# Shaping a nanobody against a TetR family regulator

The target is a TetR family transcriptional regulator from Salinibacter.

Target sequence: MPRSPTFDRDAKVEQAMQLFWEKGYESTSVQDLVDHLGLNRSSLYNAFGGKHELYLEALDRYRQEDIEWLRGQLREAPTALKGIRQAFVTVAERATESCCGCFTTNAAVECAPRDASTQKRARESFEKMRSLFRTAVEQAQEEGAVDPSRDAKALGCHLTNVYNGIHLTAKTDPPDAVVQDIVEETLRGLTCSARDASP

Starting nanobody, numbered sequentially along the chain: QVQLVESGGGLVQPGGSLRLSCAASRSLSSFLSMGWYRQAPGKERESVASHVIHQPNEYADSVKGRFTISRDNAKNTVYLQMNSLKPEDTAVYYCTTKDLTTKEESWGQGTQVTVSS

Predicted starting complex, target first:
Amino acid sequence: MPRSPTFDRDAKVEQAMQLFWEKGYESTSVQDLVDHLGLNRSSLYNAFGGKHELYLEALDRYRQEDIEWLRGQLREAPTALKGIRQAFVTVAERATESCCGCFTTNAAVECAPRDASTQKRARESFEKMRSLFRTAVEQAQEEGAVDPSRDAKALGCHLTNVYNGIHLTAKTDPPDAVVQDIVEETLRGLTCSARDASP
Amino acid sequence: QVQLVESGGGLVQPGGSLRLSCAASRSLSSFLSMGWYRQAPGKERESVASHVIHQPNEYADSVKGRFTISRDNAKNTVYLQMNSLKPEDTAVYYCTTKDLTTKEESWGQGTQVTVSS
């Protein structure tokens, strides 16, 4: 008989993250967590403090992975514009194949108006995304791909909004071209007019 | 070409646990997906666990609740935690990745997991 107590805490947070991502906060009961994680109630409370605390840890795990992925895309591309393009192409492809959306965006919609801890986390993630896109736009301006007179801070805000909006739009299962049009229009808007020379 | 090196396989008794590791030669952020397949003697290779960017993890029905895929981005390593192992889990386990851009698949050499008394 397994004893209660010692378990791989990171694995349990990952399991909880998958459940909350699929079901949302309100639809996930404490019993659902007990069953899914293979823990008894006292172990869950002792290790994590409760459903809300575990939700916040799961959200933090997702947020960290999400931001690390985006940073990698923007940093590892041969040019900044290609990095921005790849990030948008990827989210568009993945969002149209998933029924679950983005956990951070889902949390913002479901919980943030009534839960300050969730609101703070979503706000911080969106701030980090805006900063990453701003930096990538600034780099693209230095590379000559984006007009240097454009406001990189404002473009970072716009790109972040569109990026998050793709997750929302894709949840409605639109025609394939809808999300692709969004990506193409967004990237076209970044093109520096000084680079628009006739052949 | 991506190099994938699995480790952590071995012989274990029923009910035991193992943790498989897969060290990748590139940043994990460069992959669309990463996952684990297994092939038992005389059977076709089957998906065990997978992570696809921006999607929840997926598991074969036979391992749900017992196996967990995870990652350490700093070490470029993908893990498979296998608990409550059964003789039916005996197989060669392969790490696999799919390139984010080219969609090319890469496979490790495999690591043997044997569950027996």
């Amino acid at each position: 008989m397994p004893r209660s107590p010692t378990f791989d805490r990171d694995a349990k947070v990952e399991q909880a993250m998958q459940l909350f991502w699929e079901k949302g906060y309100e639809s996930t009961s404490v019993q659902d967590l007990v069953d899914h994680l293979g823990l008894n109630r006292s172990s869950l409370y002792n290790a994590f403090g409760g459903k809300h605390e575990l939700y916040l840890e799961a959200l933090d795990r997702y947020r960290q992975e999400d931001i690390e992925w985006l940073r990698g895309q923007l940093r590892e591309a041969p040019t900044a514009l290609k990095g921005i393009r790849q990030a948008f192409v990827t989210v568009a492809e993945r969002a149209t194949e998933s029924c679950c959306g983005c956990f951070t965006t889902n949390a913002a919609v479901e919980c943030a108006p009534r839960d300050a801890s969730t609101q703070k986390r979503a706000r911080e993630s969106f701030e980090k995304m805006r900063s990453l896109f701003r930096t990538a736009v600034e780099q693209a301006q230095e590379e000559g791909a984006v007009d240097p007179s454009r406001d990189a801070k404002a473009l970072g805000c716009h790109l972040t909004n569109v990026y998050n909006g793709i997750h929302l739009t894709a949840k409605t299962d639109p025609p394939d071209a809808v999300v692709q049009d969004i990506v193409e229009e967004t990237l076209r808007g970044l093109t520096c007019s000084a680079r628009d020379a006739s052949p | 070409q991506v190099q994938l090196v699995e480790s952590g396989g071995g012989l274990v008794q029923p009910g035991g646990s193992l943790r498989l590791s897969c060290a990748a030669s590139r940043s994990l952020s460069s992959f669309l997906s990463m996952g684990w397949y297994r092939q038992a003697p005389g059977k076709e290779r089957e998906s065990v666990a997978s992570h696809v960017i921006h999607q929840p993890n997926e598991y074969a029905d036979s391992v749900k609740g017992r196996f967990t895929i995870s990652r350490d981005n700093a070490k470029n390593t993908v893990y498979l935690q296998m608990n409550s192992l059964k003789p039916e889990d005996t197989a060669v386990y392969y790490c696999t990745t799919k390139d984010l851009t080219t969609k090319e698949e890469s496979w490790g050499q495999g690591t043997q997991v044997t569950v027996s008394s």

All structures and binding outcomes here are computed predictions, not measurements.

## CDR1 and the CDR2 loop

Problem: What does S29I/Q55W, spanning CDR1 and CDR2, do to the starting design?

Solution: Predicted affinity is far lower. Ser29 hydrogen-bonds to target Glu76 and, through backbone, Gln73, while Gln55 rests against target Ser98. The bulkier pair yields no reliable placement, and neither mutation can be blamed alone.

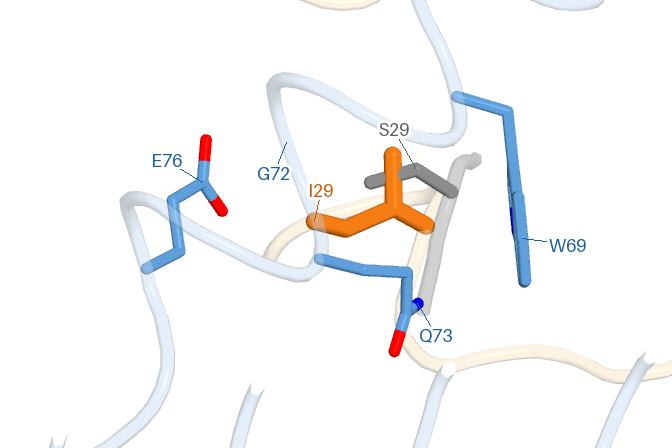
S29I near target Gln73 and Glu76, with the old side chain gray, the new one orange and target residues blue. Throughout, dashed lines are the polar contacts of just the one model drawn; the discussion ignores those that don't recur across predictions.

Problem: How does I53L/P56S, within CDR2, fare?

Solution: It is predicted to bind much more weakly. Ile53 lies against target Trp69, and Pro56 against target Trp21, Glu22 and Cys100. Serine may offer that patch too little nonpolar surface, but the candidate's pose is uncertain.

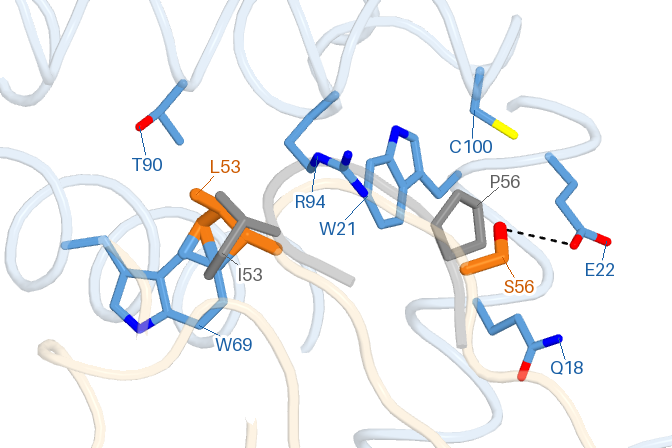
I53L/P56S with target Trp21, Glu22, Trp69 and Cys100.

Problem: What about S29R alone?

Solution: It is predicted to be severely damaging. Although arginine could in principle pair with target Glu76, no dependable pose emerges. Its long side chain may not fit where serine sits.

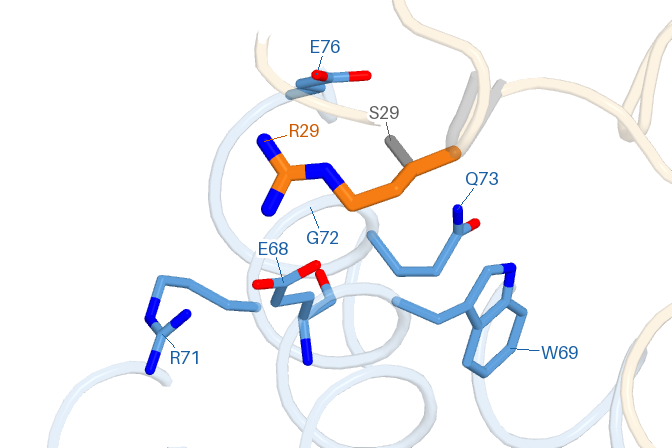
S29R laid onto the incumbent's pose, near target Gln73 and Glu76.

Problem: How does Q55K/P56Y compare?

Solution: It is predicted to be tolerated, with no clear gain, so the starting design stays. Tyr56 covers target Gln18, Trp21 and Glu22 and hydrogen-bonds to Glu22, but loses Cys100. Lys55 leaves target Ser98 and only grazes Trp21. Gains and losses may cancel.

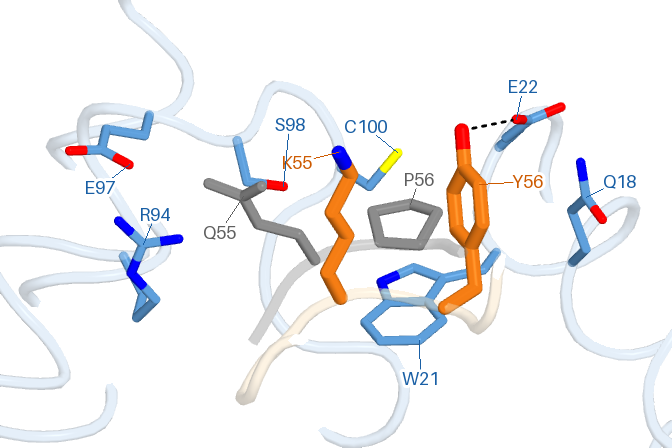
Q55K/P56Y with target Gln18, Trp21, Glu22 and Ser98.

Problem: What follows from I53H/T101I, in CDR2 and CDR3?

Solution: Predicted affinity drops sharply. Polar histidine replaces the isoleucine against target Trp69, while Thr101 only brushes target Gln86 to begin with. Position 53 is the likelier culprit, but no trustworthy pose confirms this.

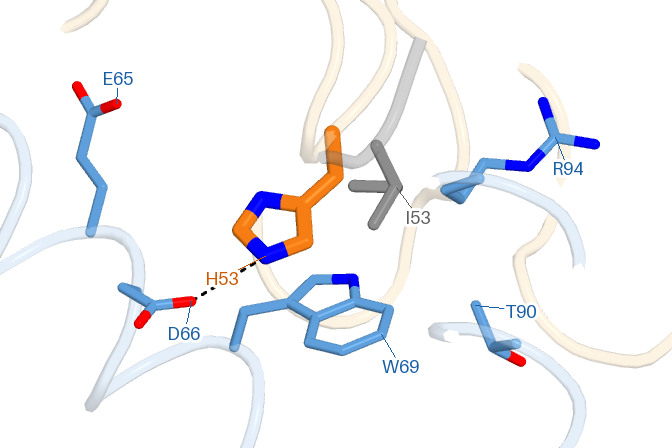
I53H beside target Trp69, Thr90 and Arg94.

## Around target Trp69 and Arg94

Problem: What does L32N/I53V, in CDR1 and CDR2, do?

Solution: Predicted affinity is about the same, and the incumbent stays. Val53 still meets target Trp69, but Asn32 gives up most of leucine's contact with target Arg94. Binder Gln55 gains a hydrogen bond to Arg94's backbone, while Ser27 and Ser29 lose theirs to target Glu76.

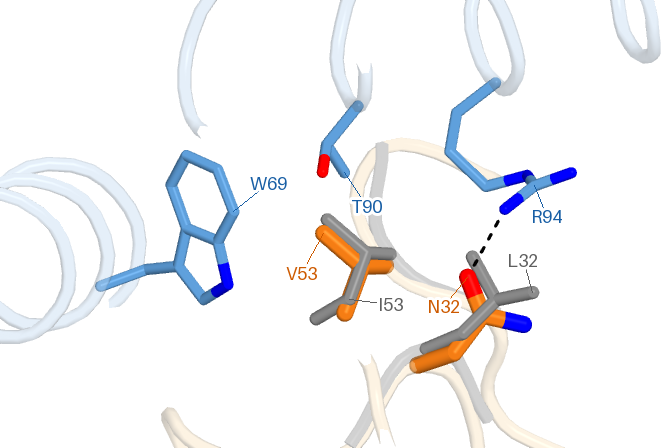
L32N/I53V with target Trp69 and Arg94.

Problem: And I53V by itself?

Solution: It is predicted to bind more tightly and becomes the incumbent. Valine keeps the contact with target Trp69, and binder Val52 leaves target Arg94. The contacts do not explain the gain, though a smaller branched side chain may fit more easily. The comparison suggests that L32N offsets this benefit.

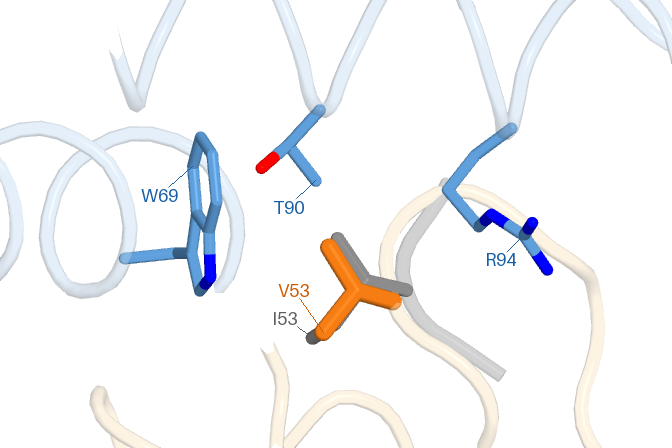
I53V beside target Trp69, Thr90 and Arg94.

Problem: How does S29T fare on this background?

Solution: It is predicted to be advantageous and is carried forward. Threonine preserves the hydrogen bonds to target Gln73 and Glu76 and packs against Trp69 instead of Gly72, plausibly through its added methyl group. Binder Gln55 also gains a hydrogen bond to target Glu97.

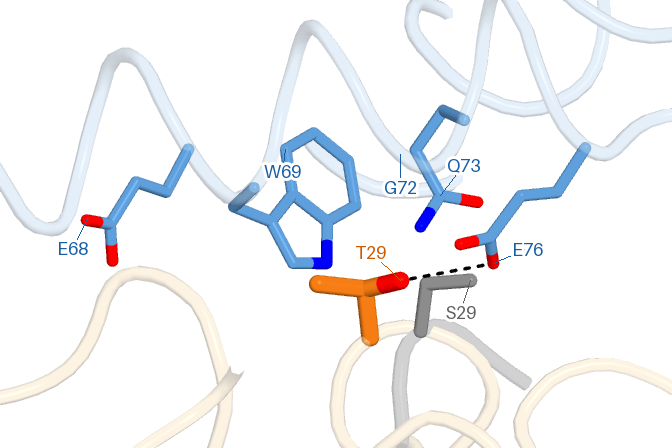
S29T with target Trp69, Gly72, Gln73 and Glu76.

Problem: What comes of S27N/V53H, in CDR1 and CDR2?

Solution: Predicted affinity is much lower. Asn27 keeps serine's hydrogen bond to target Glu76. His53 retains target Trp69 and adds packing and a backbone hydrogen bond with Arg94, while binder His54 loses target Thr90. The added contacts may not repay the cost of enclosing a polar ring, though neither mutation is isolated.

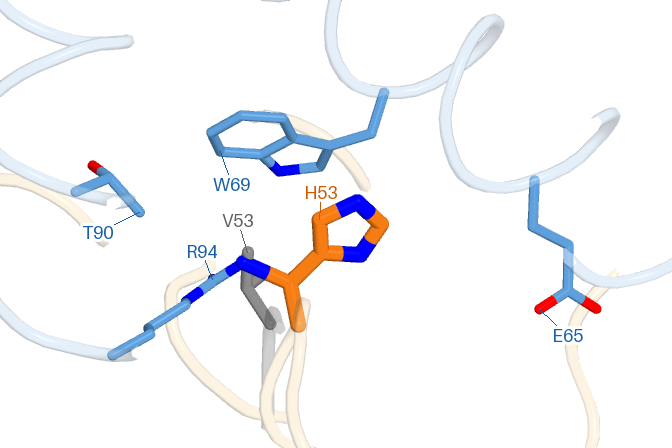
V53H with target Trp69, Thr90 and Arg94.

## The Trp21 patch and neighboring loops

Problem: What does T29V/P56L, in CDR1 and CDR2, do?

Solution: It is predicted to bind far more tightly and becomes the incumbent. Val29 keeps target Trp69 and the backbone hydrogen bond to Gln73, although both it and Ser27 lose their bonds to target Glu76. Leu56 retains proline's partners, target Trp21, Glu22 and Cys100, and adds Gln18. Framework Ser70 and Gln81 reach target Glu14 and Ala11, respectively. Broader packing may outweigh the lost bonds, but the credit belongs to the pair.

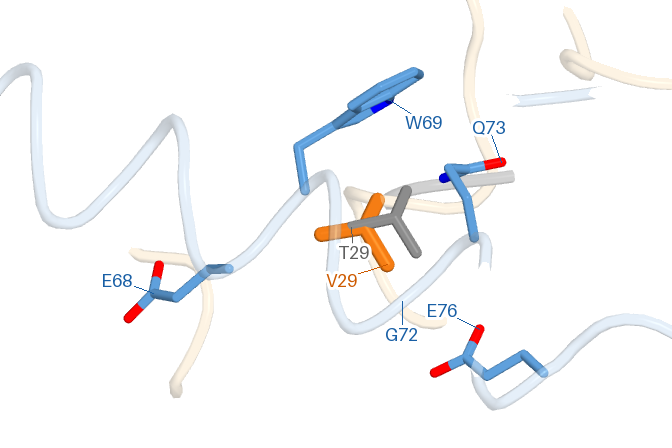
T29V near target Trp69, Gln73 and Glu76.

Problem: How does L56F compare?

Solution: It is predicted to be strongly damaging. Like the earlier tyrosine, phenylalanine covers target Gln18, Trp21 and Glu22 but misses Cys100. Binder Val29 loses target Trp69, and Gln55 loses its hydrogen bonds to target Arg94 and Glu97. The rigid ring may shift the binder, a cost that new bonds to target Glu14 and Glu76 apparently cannot repay.

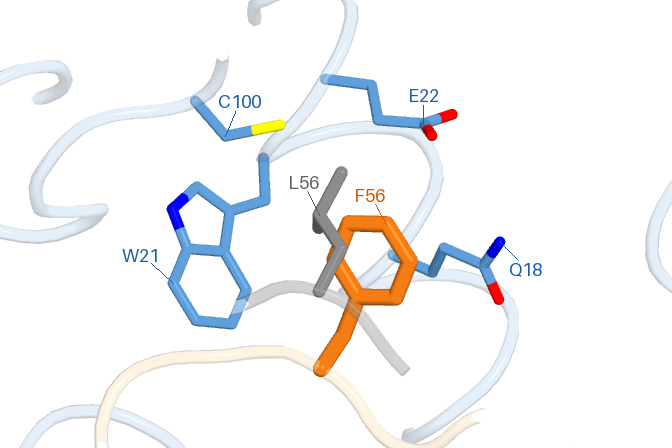
L56F with target Gln18, Trp21, Glu22 and Cys100.

Problem: What about L32F/L100M, in CDR1 and CDR3?

Solution: The candidate is predicted to bind much more weakly. Phe32 still meets target Arg94, and Met100 adds target Trp69 to its Gln86 contact. However, binder Gln55 loses its bond to Arg94's backbone, and Ser70 leaves target Glu14. Crowding near Arg94 is one possible cause.

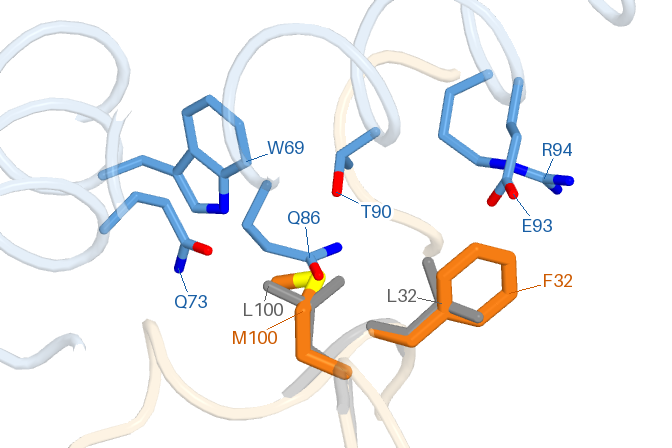
L32F/L100M with target Trp69, Gln86 and Arg94.

## CDR2 and its surroundings

Problem: How does V53F/Q55G fare?

Solution: Predicted affinity falls steeply, and the model cannot place the binder reliably. Phenylalanine may crowd target Trp69, while glycine removes the side chain that engages target Arg94, Glu97 and Ser98. Either could be responsible.

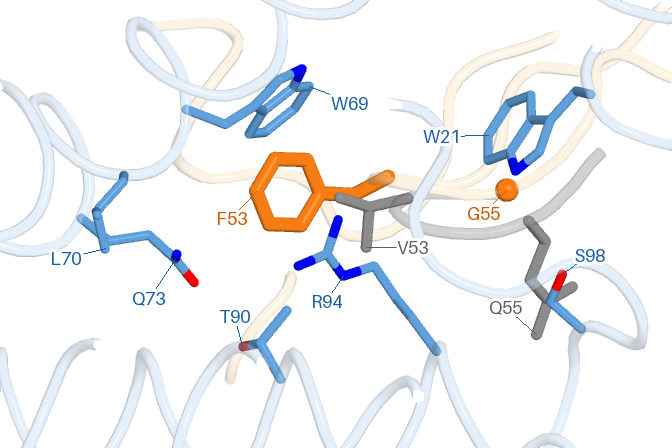
V53F/Q55G with target Trp69, Arg94 and Ser98.

Problem: What does Q55K do alone?

Solution: It is predicted to bind more weakly. Lysine still lies against target Arg94 and Ser98 and forms a salt bridge with Glu97, but glutamine's hydrogen bond to the Arg94 backbone disappears. An exposed salt bridge may be poor compensation. The starting design lacks that bond, which may help explain why Q55K/P56Y is tolerated there.

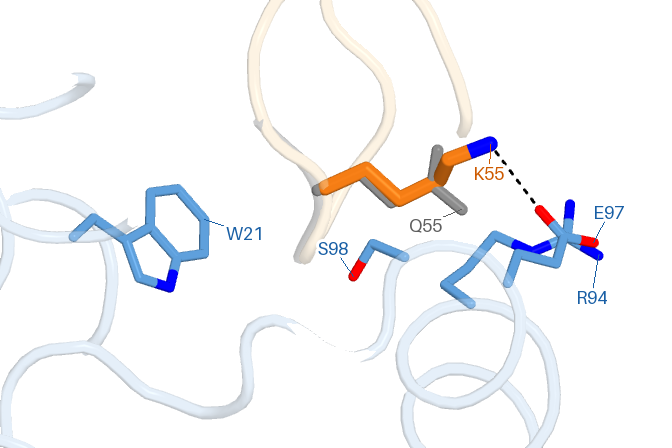
Q55K with target Arg94, Glu97 and Ser98.

Problem: What is the effect of S27N/V53I?

Solution: Predicted affinity is lower. Position 27 only skims target Glu76 before and after, while Ile53 keeps target Trp69 and adds Arg94. S27N may contribute, but the result agrees with the earlier preference for valine.

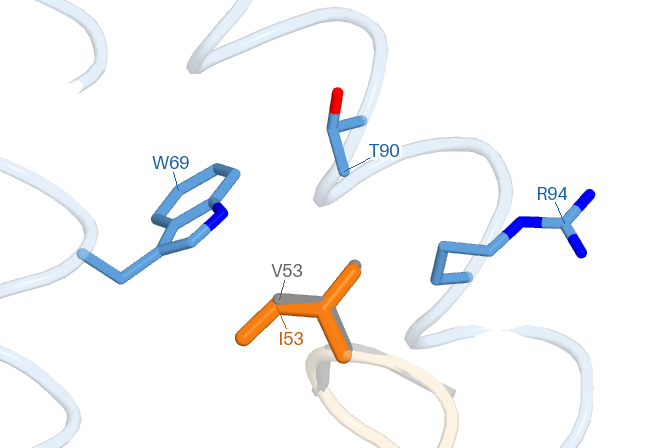
V53I beside target Trp69, Thr90 and Arg94.

Problem: How does N57Y, in CDR2, fare?

Solution: It is predicted to be heavily damaging. Tyrosine keeps the backbone hydrogen bond to target Gln18, trades asparagine's bond to Glu14 for packing, and reaches target Met17 and Glu65. Meanwhile, framework Thr68 loses its hydrogen bond to target Gln15, and Ser70 and Gln81 lose their contacts. The ring may lever the framework away.

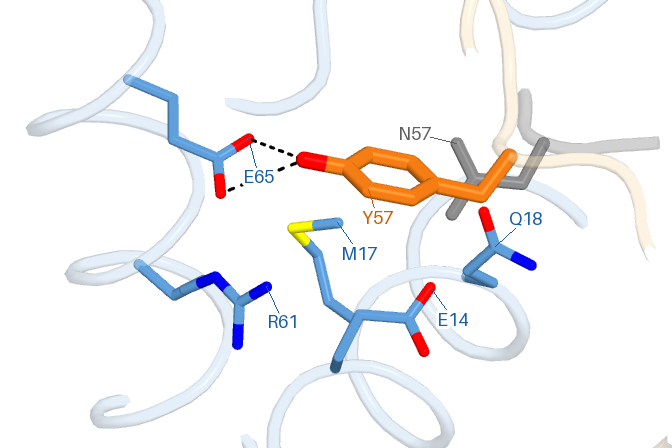
N57Y with target Glu14, Met17, Gln18 and Glu65.

## What the target asks of a binder

The best design carries S29V/I53V/P56L and is predicted to bind far more tightly than the start, with a confidently modeled interface.

Final sequence: QVQLVESGGGLVQPGGSLRLSCAASRSLVSFLSMGWYRQAPGKERESVASHVVHQLNEYADSVKGRFTISRDNAKNTVYLQMNSLKPEDTAVYYCTTKDLTTKEESWGQGTQVTVSS

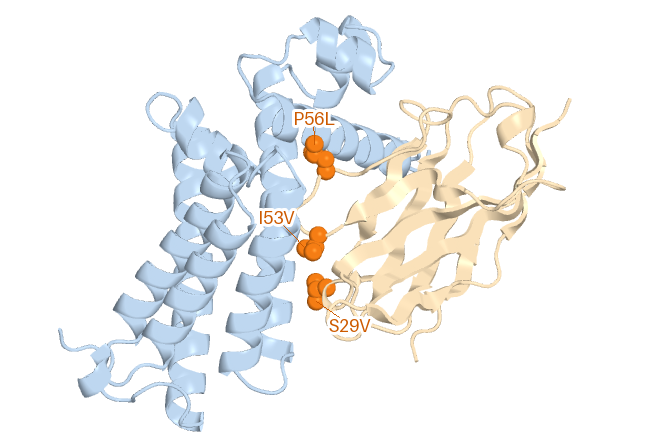
The final complex, with the target pale blue, the binder pale orange and the changed side chains as orange spheres.

The predictions favor compact, branched side chains at binder positions 29 and 53, both against target Trp69, and leucine at 56 across target Gln18, Trp21, Glu22 and Cys100. They favor neutral amides at 55 and 57: glutamine for target Arg94 and Glu97, and asparagine for target Glu14 and Gln18.

Binder His54, never mutated, lies among target Trp69, Thr90, Val91, Arg94 and His167, while binder Leu32 and Leu100 meet target Arg94 and Gln86, respectively. The framework contributes too: Thr68 hydrogen-bonds to target Gln15, Asn73 does so to target Glu68, and Arg71 forms a salt bridge with target Glu65. Hydrogen bonds to target Glu76 appear dispensable.

The predictions disfavor arginine at 29, lysine at 55, phenylalanine at 56 and tyrosine at 57, and probably anything larger than valine at 53. Here, a close fit that preserves neighboring contacts tends to fare better than a bigger side chain that adds its own.